Researcher: A tyrosine sits among acidic residues on a helix of our target, a GspE N-terminal domain-containing protein of the type II secretion system, from the FCB group. The binder is an antibody Fv, numbered sequentially along each chain.

Target: MKKYGELVLEEGFATEEQIRTALEYQKTSDTLLGKVLVDMGIITLEQQYDLNHLHKLPDNQGKRIGELAVLNGFATESDIERALAFQKKVKGFLGDIMIELGYITAKQHEIILAMQRD

Starting design: VH: QVHLVQSGSELKKPGASVKVSCKASGYKFTKFPMKWVRQAPGQGLEWMGWIDPEEGVPAYAQGFTGRFVFSLDTSVDTAFLEISSLKTEDTGIYYCATRLLQLAGPGVVVPLSGLVWGRGTLVTVSS VL: QSVLTQPPSASGTPGQSVNISCSGSSSNIGRNQVYWYQQLPGTAPKLLIYRNNERPSGVPDRFSGSKSDTSASLAISGLRSEDEADYYCATDDIATNSYLFGGGTKLTVL

A model of the two together, with the target as the first chain:
């Protein structure tokens, strides 16, 4: 029985590196929002550095990375909502993670699920 | 007062190396990235990248991943740009810059007058 | 490759208004705040506009910035001879994970 990631690779829907990235998210439940924002292409690496610096300041105790990103114009509220929804999904199915990262489409996901049922 | 003091002009031959320094004062050197910008003669500003002061880890823009090396000496609050195997097209002014962040209110920062720029270091590579 | 496009030159007479455009994409101007720098001859660049339309202390209010969709504009009203300089737009670019400068606009005051 072939696993989900093996089928994705065989069908050419994603690269081996993309599958490895998604598997790392699935295995790790404690992913920081800043990293998610960078991986989803919402913020740059330097913007993540600035947000981490801001988040460590005593005056920002109780503020979240997403709130700081919106306040400083690095992201929209909608961007943060998408990233937060992704964090809730990272404990879920590999296919859902890959869709949210933009590595596969929902249609490609359904094709792989159909292959697994056979 | 925040101040970036760059080393003086350099005249080099092709194949040599150069090391430009940028000494910082008036802020906590290890809290803010040092950024580098090139300006070739008669040309615009070109982003080269930045260096993380806490880990000393550089990030280079495309086209600057080979002969260009960013480094720091935190004991003297100084950033360095080293260019090896100099070519005539490396001729230009090299600026260091940093963006200091100041709280304007709860969770909101503003730059202190934007980027703080050094005066630039002219590097001339001529046979 | 990601590019911020500015006209290479602009001109005006004293007292006129001038606009300098900066055209980008959804990966840069469309997502991120725009900065403008003034570079007088033989000097380092100086911040003129930050966060699309904010002025640092000491920058006259005849300089103003705006942004719409994937384009930005610097407006200079009441043009003066000391405004003769090179002007650069800048912003972060998600596509290259980098900071971008526009090609620059040489402003001549006639």
């Amino acid at each position: 029985m072939k696993k989900y990631g093996e089928l994705v690779l065989e069908e050419g829907f994603a690269t081996e590196e993309q599958i490895r990235t998604a598997l790392e998210y699935q295995k790790t439940s404690d992913t920081l929002l800043g990293k998610v924002l960078v991986d989803m292409g919402i913020i740059t690496l330097e913007q993540q550095y600035d947000l981490n610096h801001l988040h460590k300041l005593p005056d920002n105790q109780g503020k979240r990375i997403g709130e700081l990103a919106v306040l400083n114009g690095f992201a929209t509220e909608s961007d943060i909502e998408r990233a937060l929804a992704f964090q809730k999904k990272v404990k879920g199915f590999l296919g859902d993670i890959m869709i949210e990262l933009g590595y596969i489409t929902a249609k490609q996901h359904e094709i792989i699920l159909a292959m697994q049922r056979d | 007062q925040v101040h970036l003091v760059q080393s003086g002009s350099e005249l080099k031959k092709p194949g040599a190396s150069v090391k430009v320094s940028c000494k910082a004062s008036g802020y906590k050197f290890t809290k803010f990235p040092m950024k580098w910008v090139r300006q070739a003669p008669g040309q615009g500003l070109e982003w080269m990248g930045w260096i993380d002061p806490e880990e000393g880890v550089p990030a280079y823009a495309q086209g600057f991943t080979g002969r260009f090396v960013f480094s720091l000496d935190t004991s003297v609050d100084t950033a360095f740009l080293e260019i090896s195997s100099l070519k005539t097209e490396d001729t230009g002014i090299y600026y260091c810059a940093t963006r200091l962040l100041q709280l304007a209110g709860p969770g909101v920062v503003v730059p202190l007058s934007g980027l703080v720029w050094g005066r630039g270091t002219l590097v001339t590579v001529s046979s | 490759q990601s590019v911020l496009t500015q006209p290479p030159s602009a001109s005006g007479t004293p007292g006129q208004s001038v606009n300098i455009s900066c055209s980008g994409s959804s990966s840069n101007i469309g997502r991120n705040q725009v900065y403008w720098y003034q570079q007088l001859p033989g000097t380092a660049p100086k911040l003129l506009i930050y966060r699309n339309n904010e002025r640092p202390s000491g920058v006259p209010d005849r300089f103003s910035g705006s942004k719409s969709d994937t384009s930005a504009s610097l407006a200079i009203s009441g043009l003066r001879s000391e405004d003769e300089a090179d002007y650069y737009c800048a912003t972060d670019d998600i596509a290259t994970n980098s900071y971008l400068f526009g090609g620059g606009t040489k402003l001549t005051v006639l």

Modeller: That is target Y49, which meets heavy-chain W50 and D52. Beside it, target E46 and D50 form salt bridges with heavy-chain K35 and R99. All structures and binding outcomes here are predictions, untested by experiment.

Researcher: The first candidate is heavy-chain L103W+P106V with light-chain R31T. Only the arginine reaches the target, grazing G41, I42 and G73. Could this cost the binder some grip?

Modeller: Yes, the predicted grip loosens, so the start remains the template, our running best. No reliable pose emerges to explain why.

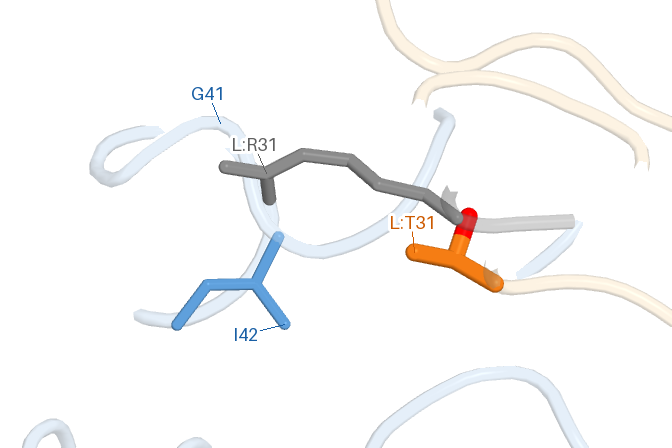
Light-chain R31T near target G41 and I42, with the old side chain gray, the new orange and the target blue. Throughout, dashed lines are the polar contacts of just the one model drawn; the description keeps to bonds found in a majority of the models.

Researcher: Heavy-chain F32 brushes target H53, and light-chain R51 brushes target N72. Your verdict on F32M+R51I: tighter, looser or the same?

Modeller: About the same, as modelled, so neither is kept. Methionine rests against target D50 and H53 while isoleucine loses contact, perhaps an even trade.

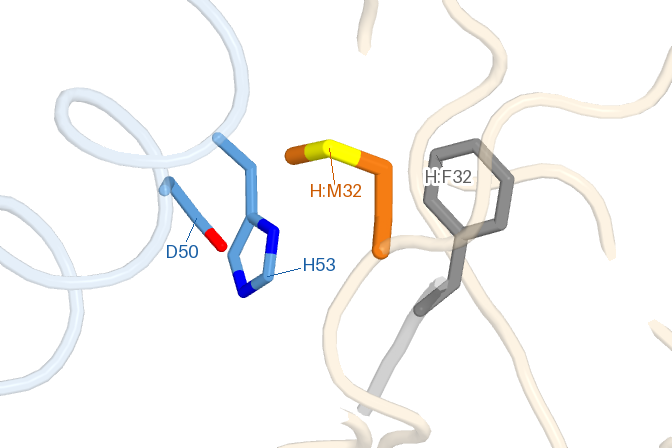
Heavy-chain F32M beside target D50 and H53.

Researcher: Heavy-chain V109 has no stable contact, while light-chain I94 lies against target G41, I43 and T44. How does V109N+I94P change affinity?

Modeller: It probably leaves predicted affinity unchanged, and the template stays. The pose is too uncertain to interpret.

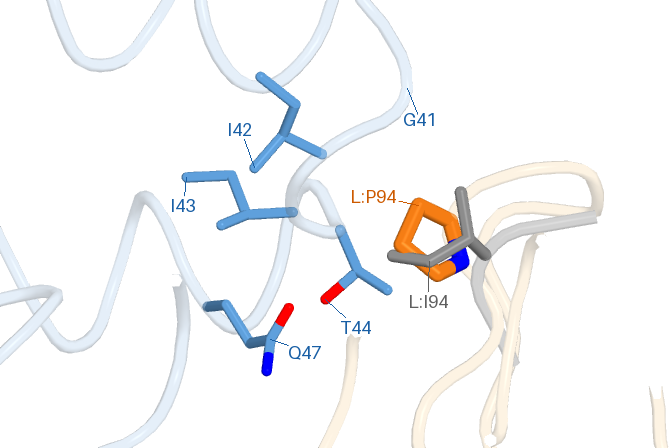
Light-chain I94P beside target G41 through T44.

Researcher: Heavy-chain P111, in CDR-H3, has no lasting target contact. How's binding affected by P111L?

Modeller: Very positively, in the prediction, and this becomes the template. Leucine settles against target L71 and N72. It likely supplies missing nonpolar contact, and removing proline may let the loop fit better.

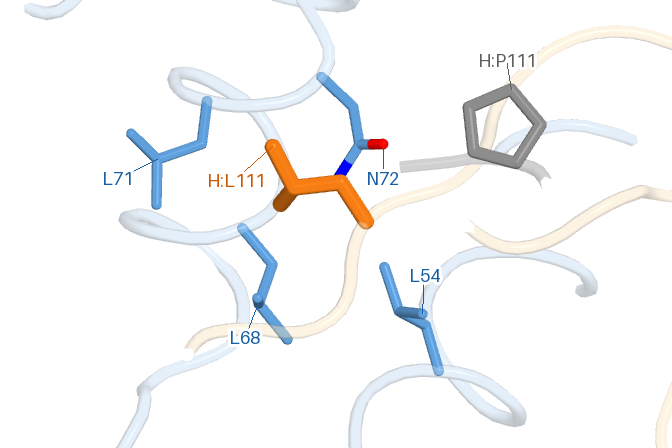
Heavy-chain P111L near target L71 and N72, with the old binder overlaid on the new pose.

Researcher: Heavy-chain L101 skims target L54 and L57, and light-chain I94 covers target G41, I43 and T44. Could L101E+I94A cost some grip?

Modeller: Yes, the computed grip loosens greatly, and both are dropped. Glutamate hydrogen-bonds to target H53, and alanine meets only target I42. Charge near leucines, reduced nonpolar coverage or both may be responsible.

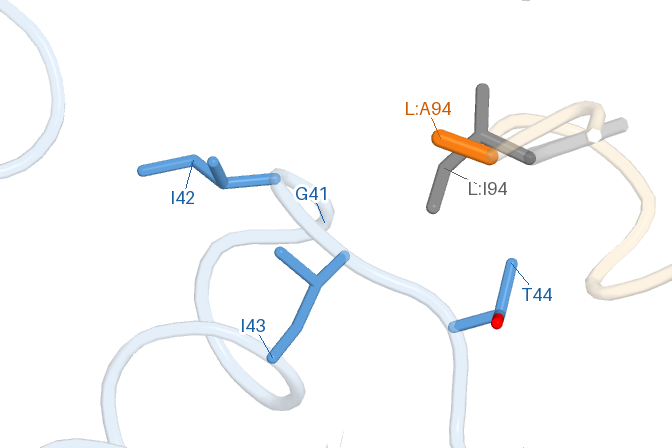
Light-chain I94A beside target G41 through T44.

Researcher: Heavy-chain D52 contacts target Y49 and hydrogen-bonds to target H53. Light-chain D92 hydrogen-bonds to target Q47, near the target's like-charged E46. Your verdict on D52M+D92Y?

Modeller: Much looser, by prediction, so the template stands. Tyrosine contacts target E46, Q47 and F74 and hydrogen-bonds to D50, but methionine only grazes target Y49. Heavy-chain E54 also loses its salt bridge to target K56, so the CDR-H2 losses may outweigh the gains.

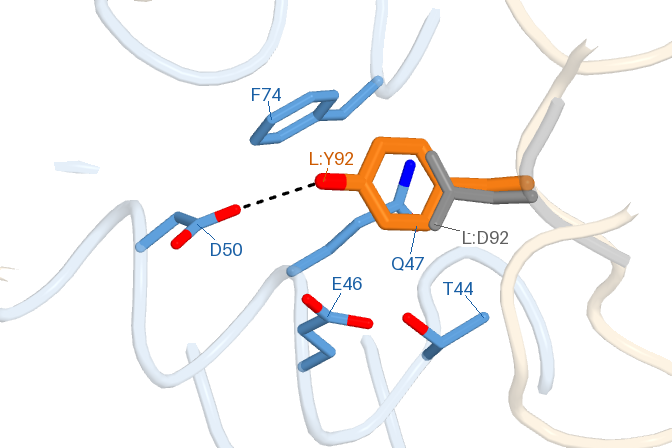
Light-chain D92Y among target E46, Q47, D50 and F74.

Researcher: Heavy-chain L112 nestles among target D50, L54, N72 and F74, its backbone hydrogen-bonding to N72. Heavy-chain L101 skims target L54 and L57. How does L101F+L112F change affinity?

Modeller: It probably lowers it, the prediction says, so neither stays. Neither ring holds a contact, and heavy-chain L111 loses target N72. The rings may be too bulky.

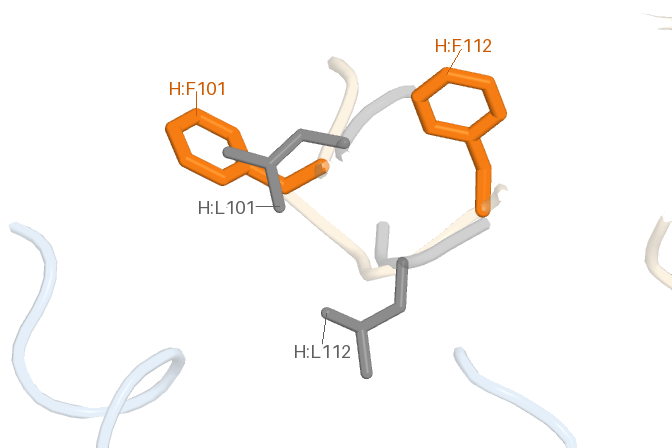
Heavy-chain L101F+L112F, with the old binder overlaid on the new pose and no target residue close enough to draw.

Researcher: How's binding affected by heavy-chain L112V alone, in that same niche?

Modeller: It isn't, really, as modelled, and leucine stays. Valine retains target L54, F74 and the backbone bond to N72, which apparently suffices.

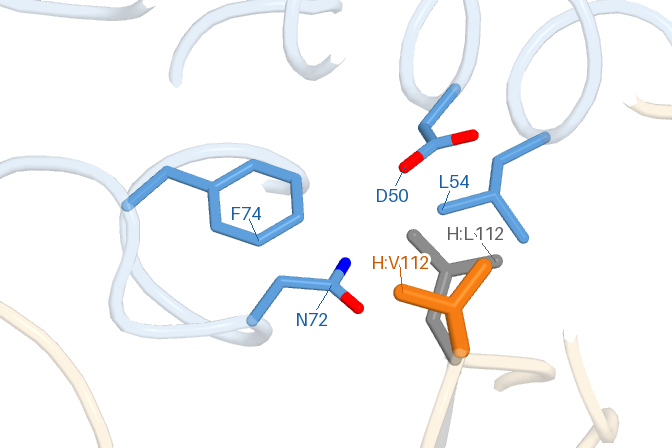
Heavy-chain L112V among target D50, L54, N72 and F74.

Researcher: Heavy-chain P33, in CDR-H1, lightly touches target Y49, D50 and H53. Could P33F cost some grip?

Modeller: Yes, the predicted grip loosens, and the change is dropped. The ring presses on target E46 and Y49, but heavy-chain F32 loses target H53 and L54, and heavy-chain D52 loses its bond to that histidine. The ring may displace its neighbours.

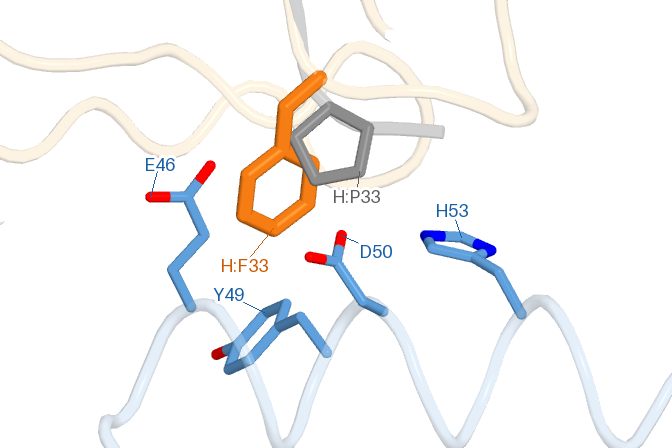
Heavy-chain P33F near target E46, Y49 and H53.

Researcher: Light-chain R51, in CDR-L2, now leans on target N72. Is R51H tighter, looser or the same?

Modeller: About the same in the prediction, so arginine stays. Histidine hardly reaches target N72, suggesting that this contact contributes little.

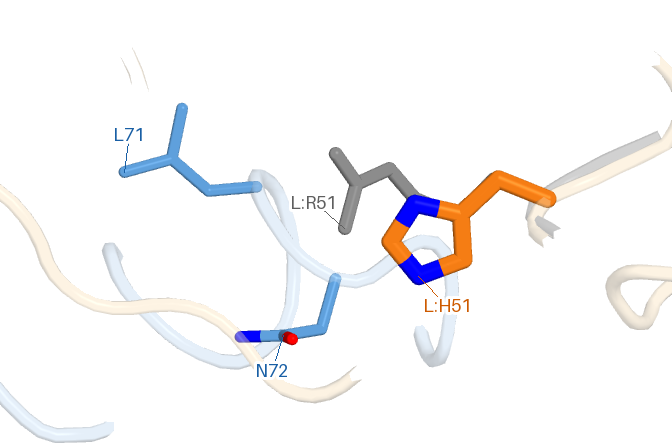
Light-chain R51H beside target L71 and N72.

Researcher: How does heavy-chain L112H change affinity, replacing the leucine against target D50, L54, N72 and F74?

Modeller: It is expected to lower it, so the template holds. Histidine makes no stable contact, and heavy-chain V110 loses target L57 and D59. A polar ring seems ill suited to this largely nonpolar niche.

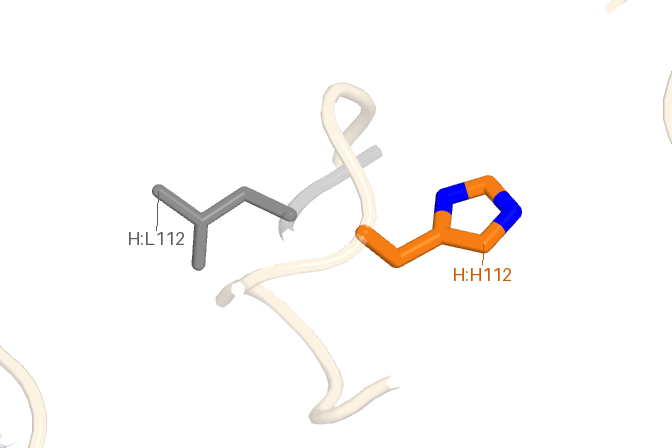
Heavy-chain L112H, with the old binder overlaid on the new pose and no target residue within drawing range.

Researcher: In CDR-L3, light-chain I94 covers target G41, I43 and T44, and light-chain N97 hydrogen-bonds to target L45's backbone. How's binding affected by I94L+N97D?

Modeller: Hardly at all, as computed, and neither is adopted. Leucine lies on target I42 and I43, while aspartate keeps the backbone bond and touches target T44. Similar shapes seem to do similar work.

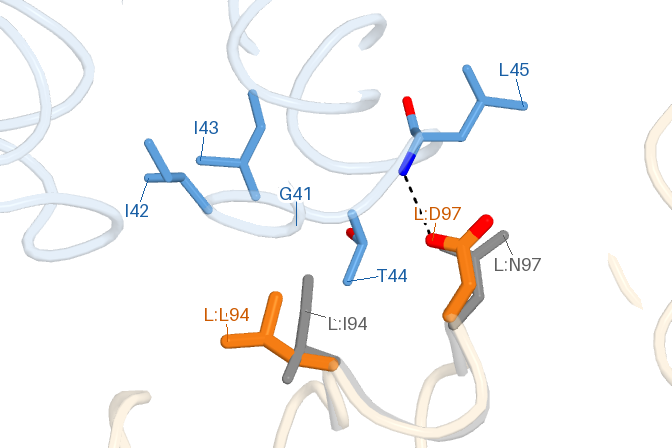
Light-chain I94L+N97D along target G41 through L45.

Researcher: Heavy-chain K31's backbone hydrogen-bonds to target H53, and heavy-chain L112 fills its niche by target L54 and F74. Could K31E+L112Y cost some grip?

Modeller: Yes, the modelled grip loosens, so both go. Glutamate only brushes target H53 and L57. Tyrosine keeps target D50, L54 and the N72 bond but loses F74. Either change could be responsible.

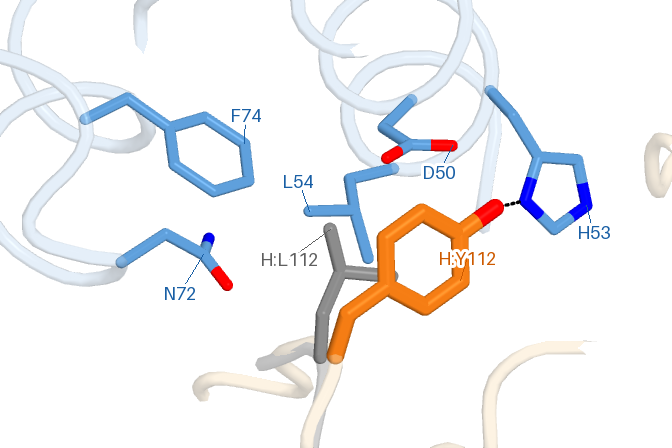
Heavy-chain L112Y among target D50, L54, N72 and F74.

Researcher: Heavy-chain L111 rests on target L71 and N72. Your verdict on L111K?

Modeller: About the same predicted binding, so leucine remains. Lysine touches both residues, its methylene groups plausibly standing in for leucine.

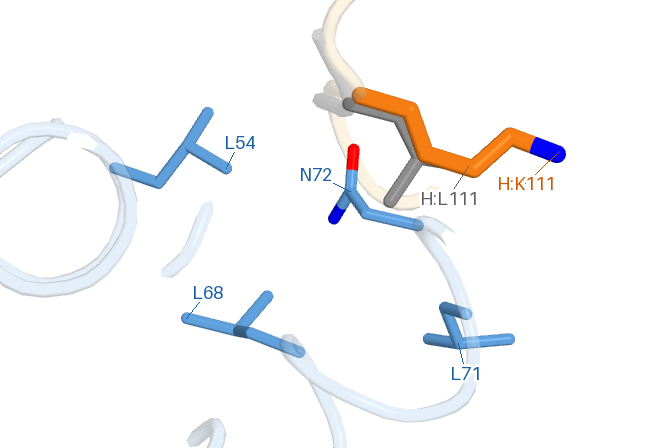
Heavy-chain L111K beside target L71 and N72.

Researcher: Take heavy-chain E54G+L112I with light-chain N32D. The glutamate touches target H53 and pairs with K56, the leucine occupies its niche, and the asparagine hydrogen-bonds to target Q47. How does affinity change?

Modeller: Predicted affinity is probably unchanged, and the template stays. Glycine loses contact, isoleucine keeps target D50, L54 and the N72 bond, and aspartate still bonds to target Q47. The salt bridge looks dispensable in this combination.

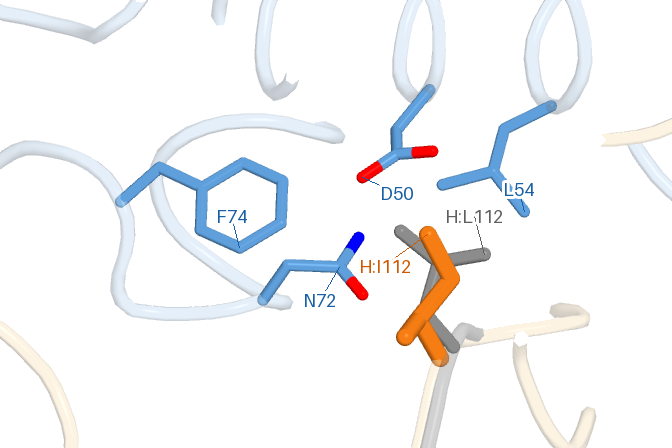
Heavy-chain L112I among target D50, L54, N72 and F74.

Researcher: Heavy-chain T30 has no stable contact, and heavy-chain P33 grazes target Y49, D50 and H53. How's binding affected by T30A+P33L?

Modeller: Positively, by prediction, making this the template. Alanine brushes target H53 and leucine rests on target Y49. Light-chain R51 gains a bond to target L71's backbone, though heavy-chain F32 and E55 lose contacts. Leucine may fit where phenylalanine crowds, but its effect cannot be separated from alanine's.

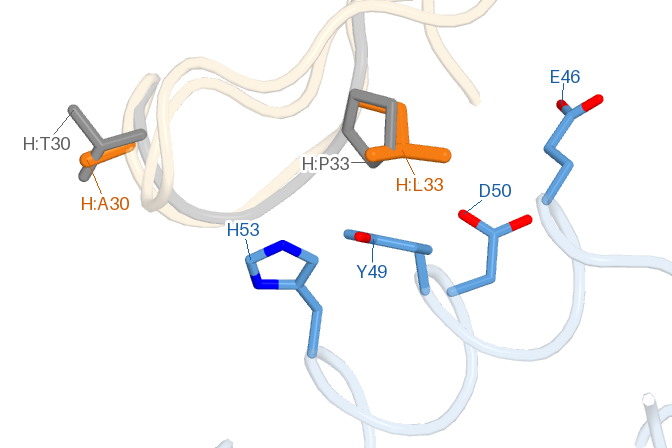
Heavy-chain T30A+P33L near target Y49 and H53.

Researcher: Consider heavy-chain L103R+P106D with light-chain Q33N. The leucine has no regular partner, the proline grazes target K63, and the glutamine lies against target G73. Could this cost some grip?

Modeller: No, the predicted grip tightens, and all three are kept. Arginine forms a salt bridge with target D59, asparagine hydrogen-bonds to target N72's backbone, and aspartate holds no contact. Either new polar link could explain the gain.

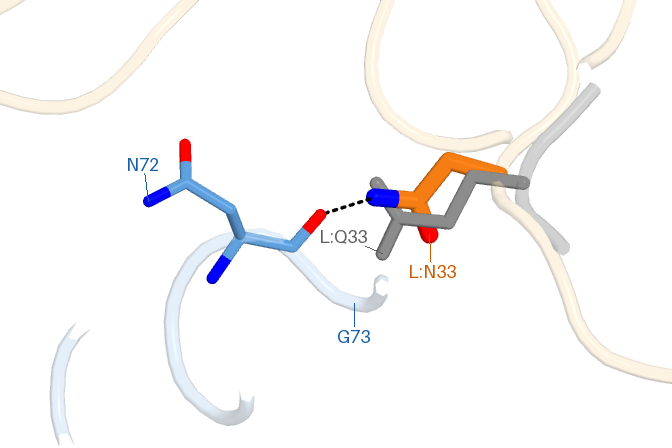
Light-chain Q33N beside target N72 and G73.

Researcher: Which candidate is best overall?

Modeller: That one, carrying heavy-chain T30A+P33L+L103R+P106D+P111L and light-chain Q33N. Its predicted binding is far better than the start's, with moderate confidence in the interface.

Final design: VH: QVHLVQSGSELKKPGASVKVSCKASGYKFAKFLMKWVRQAPGQGLEWMGWIDPEEGVPAYAQGFTGRFVFSLDTSVDTAFLEISSLKTEDTGIYYCATRLLQRAGDGVVVLLSGLVWGRGTLVTVSS VL: QSVLTQPPSASGTPGQSVNISCSGSSSNIGRNNVYWYQQLPGTAPKLLIYRNNERPSGVPDRFSGSKSDTSASLAISGLRSEDEADYYCATDDIATNSYLFGGGTKLTVL

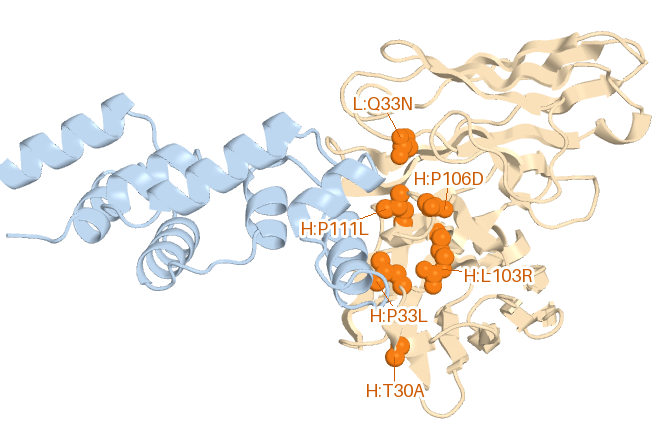
The final complex, with the target pale blue, the binder pale orange and changed side chains as orange spheres.

Researcher: What does this target want from a binder?

Modeller: The predictions favor aliphatic contact from CDR-H3. The clearest gain is leucine replacing proline at heavy-chain 111, against target L71 and N72, and lysine serves similarly. Heavy-chain 112 suits leucine, valine or isoleucine against target L54, with its backbone bonded to target N72. Leucine at heavy-chain 33 and isoleucine or leucine at light-chain 94 also fit, though that evidence comes from combined changes.

Around these, the favored design meets target E46, D50 and D59 with basic heavy-chain K35, R99 and R103. It hydrogen-bonds through heavy-chain D52 to target H53, and through light-chain N32 and N33 to target Q47 and N72.

The predictions discourage phenylalanine at heavy-chain 33 and histidine at heavy-chain 112. Less certainly, because other changes accompany them, they also disfavor larger rings at heavy-chain 112, glutamate at heavy-chain 101, alanine at light-chain 94, and replacing heavy-chain D52 or light-chain D92 with bulkier residues.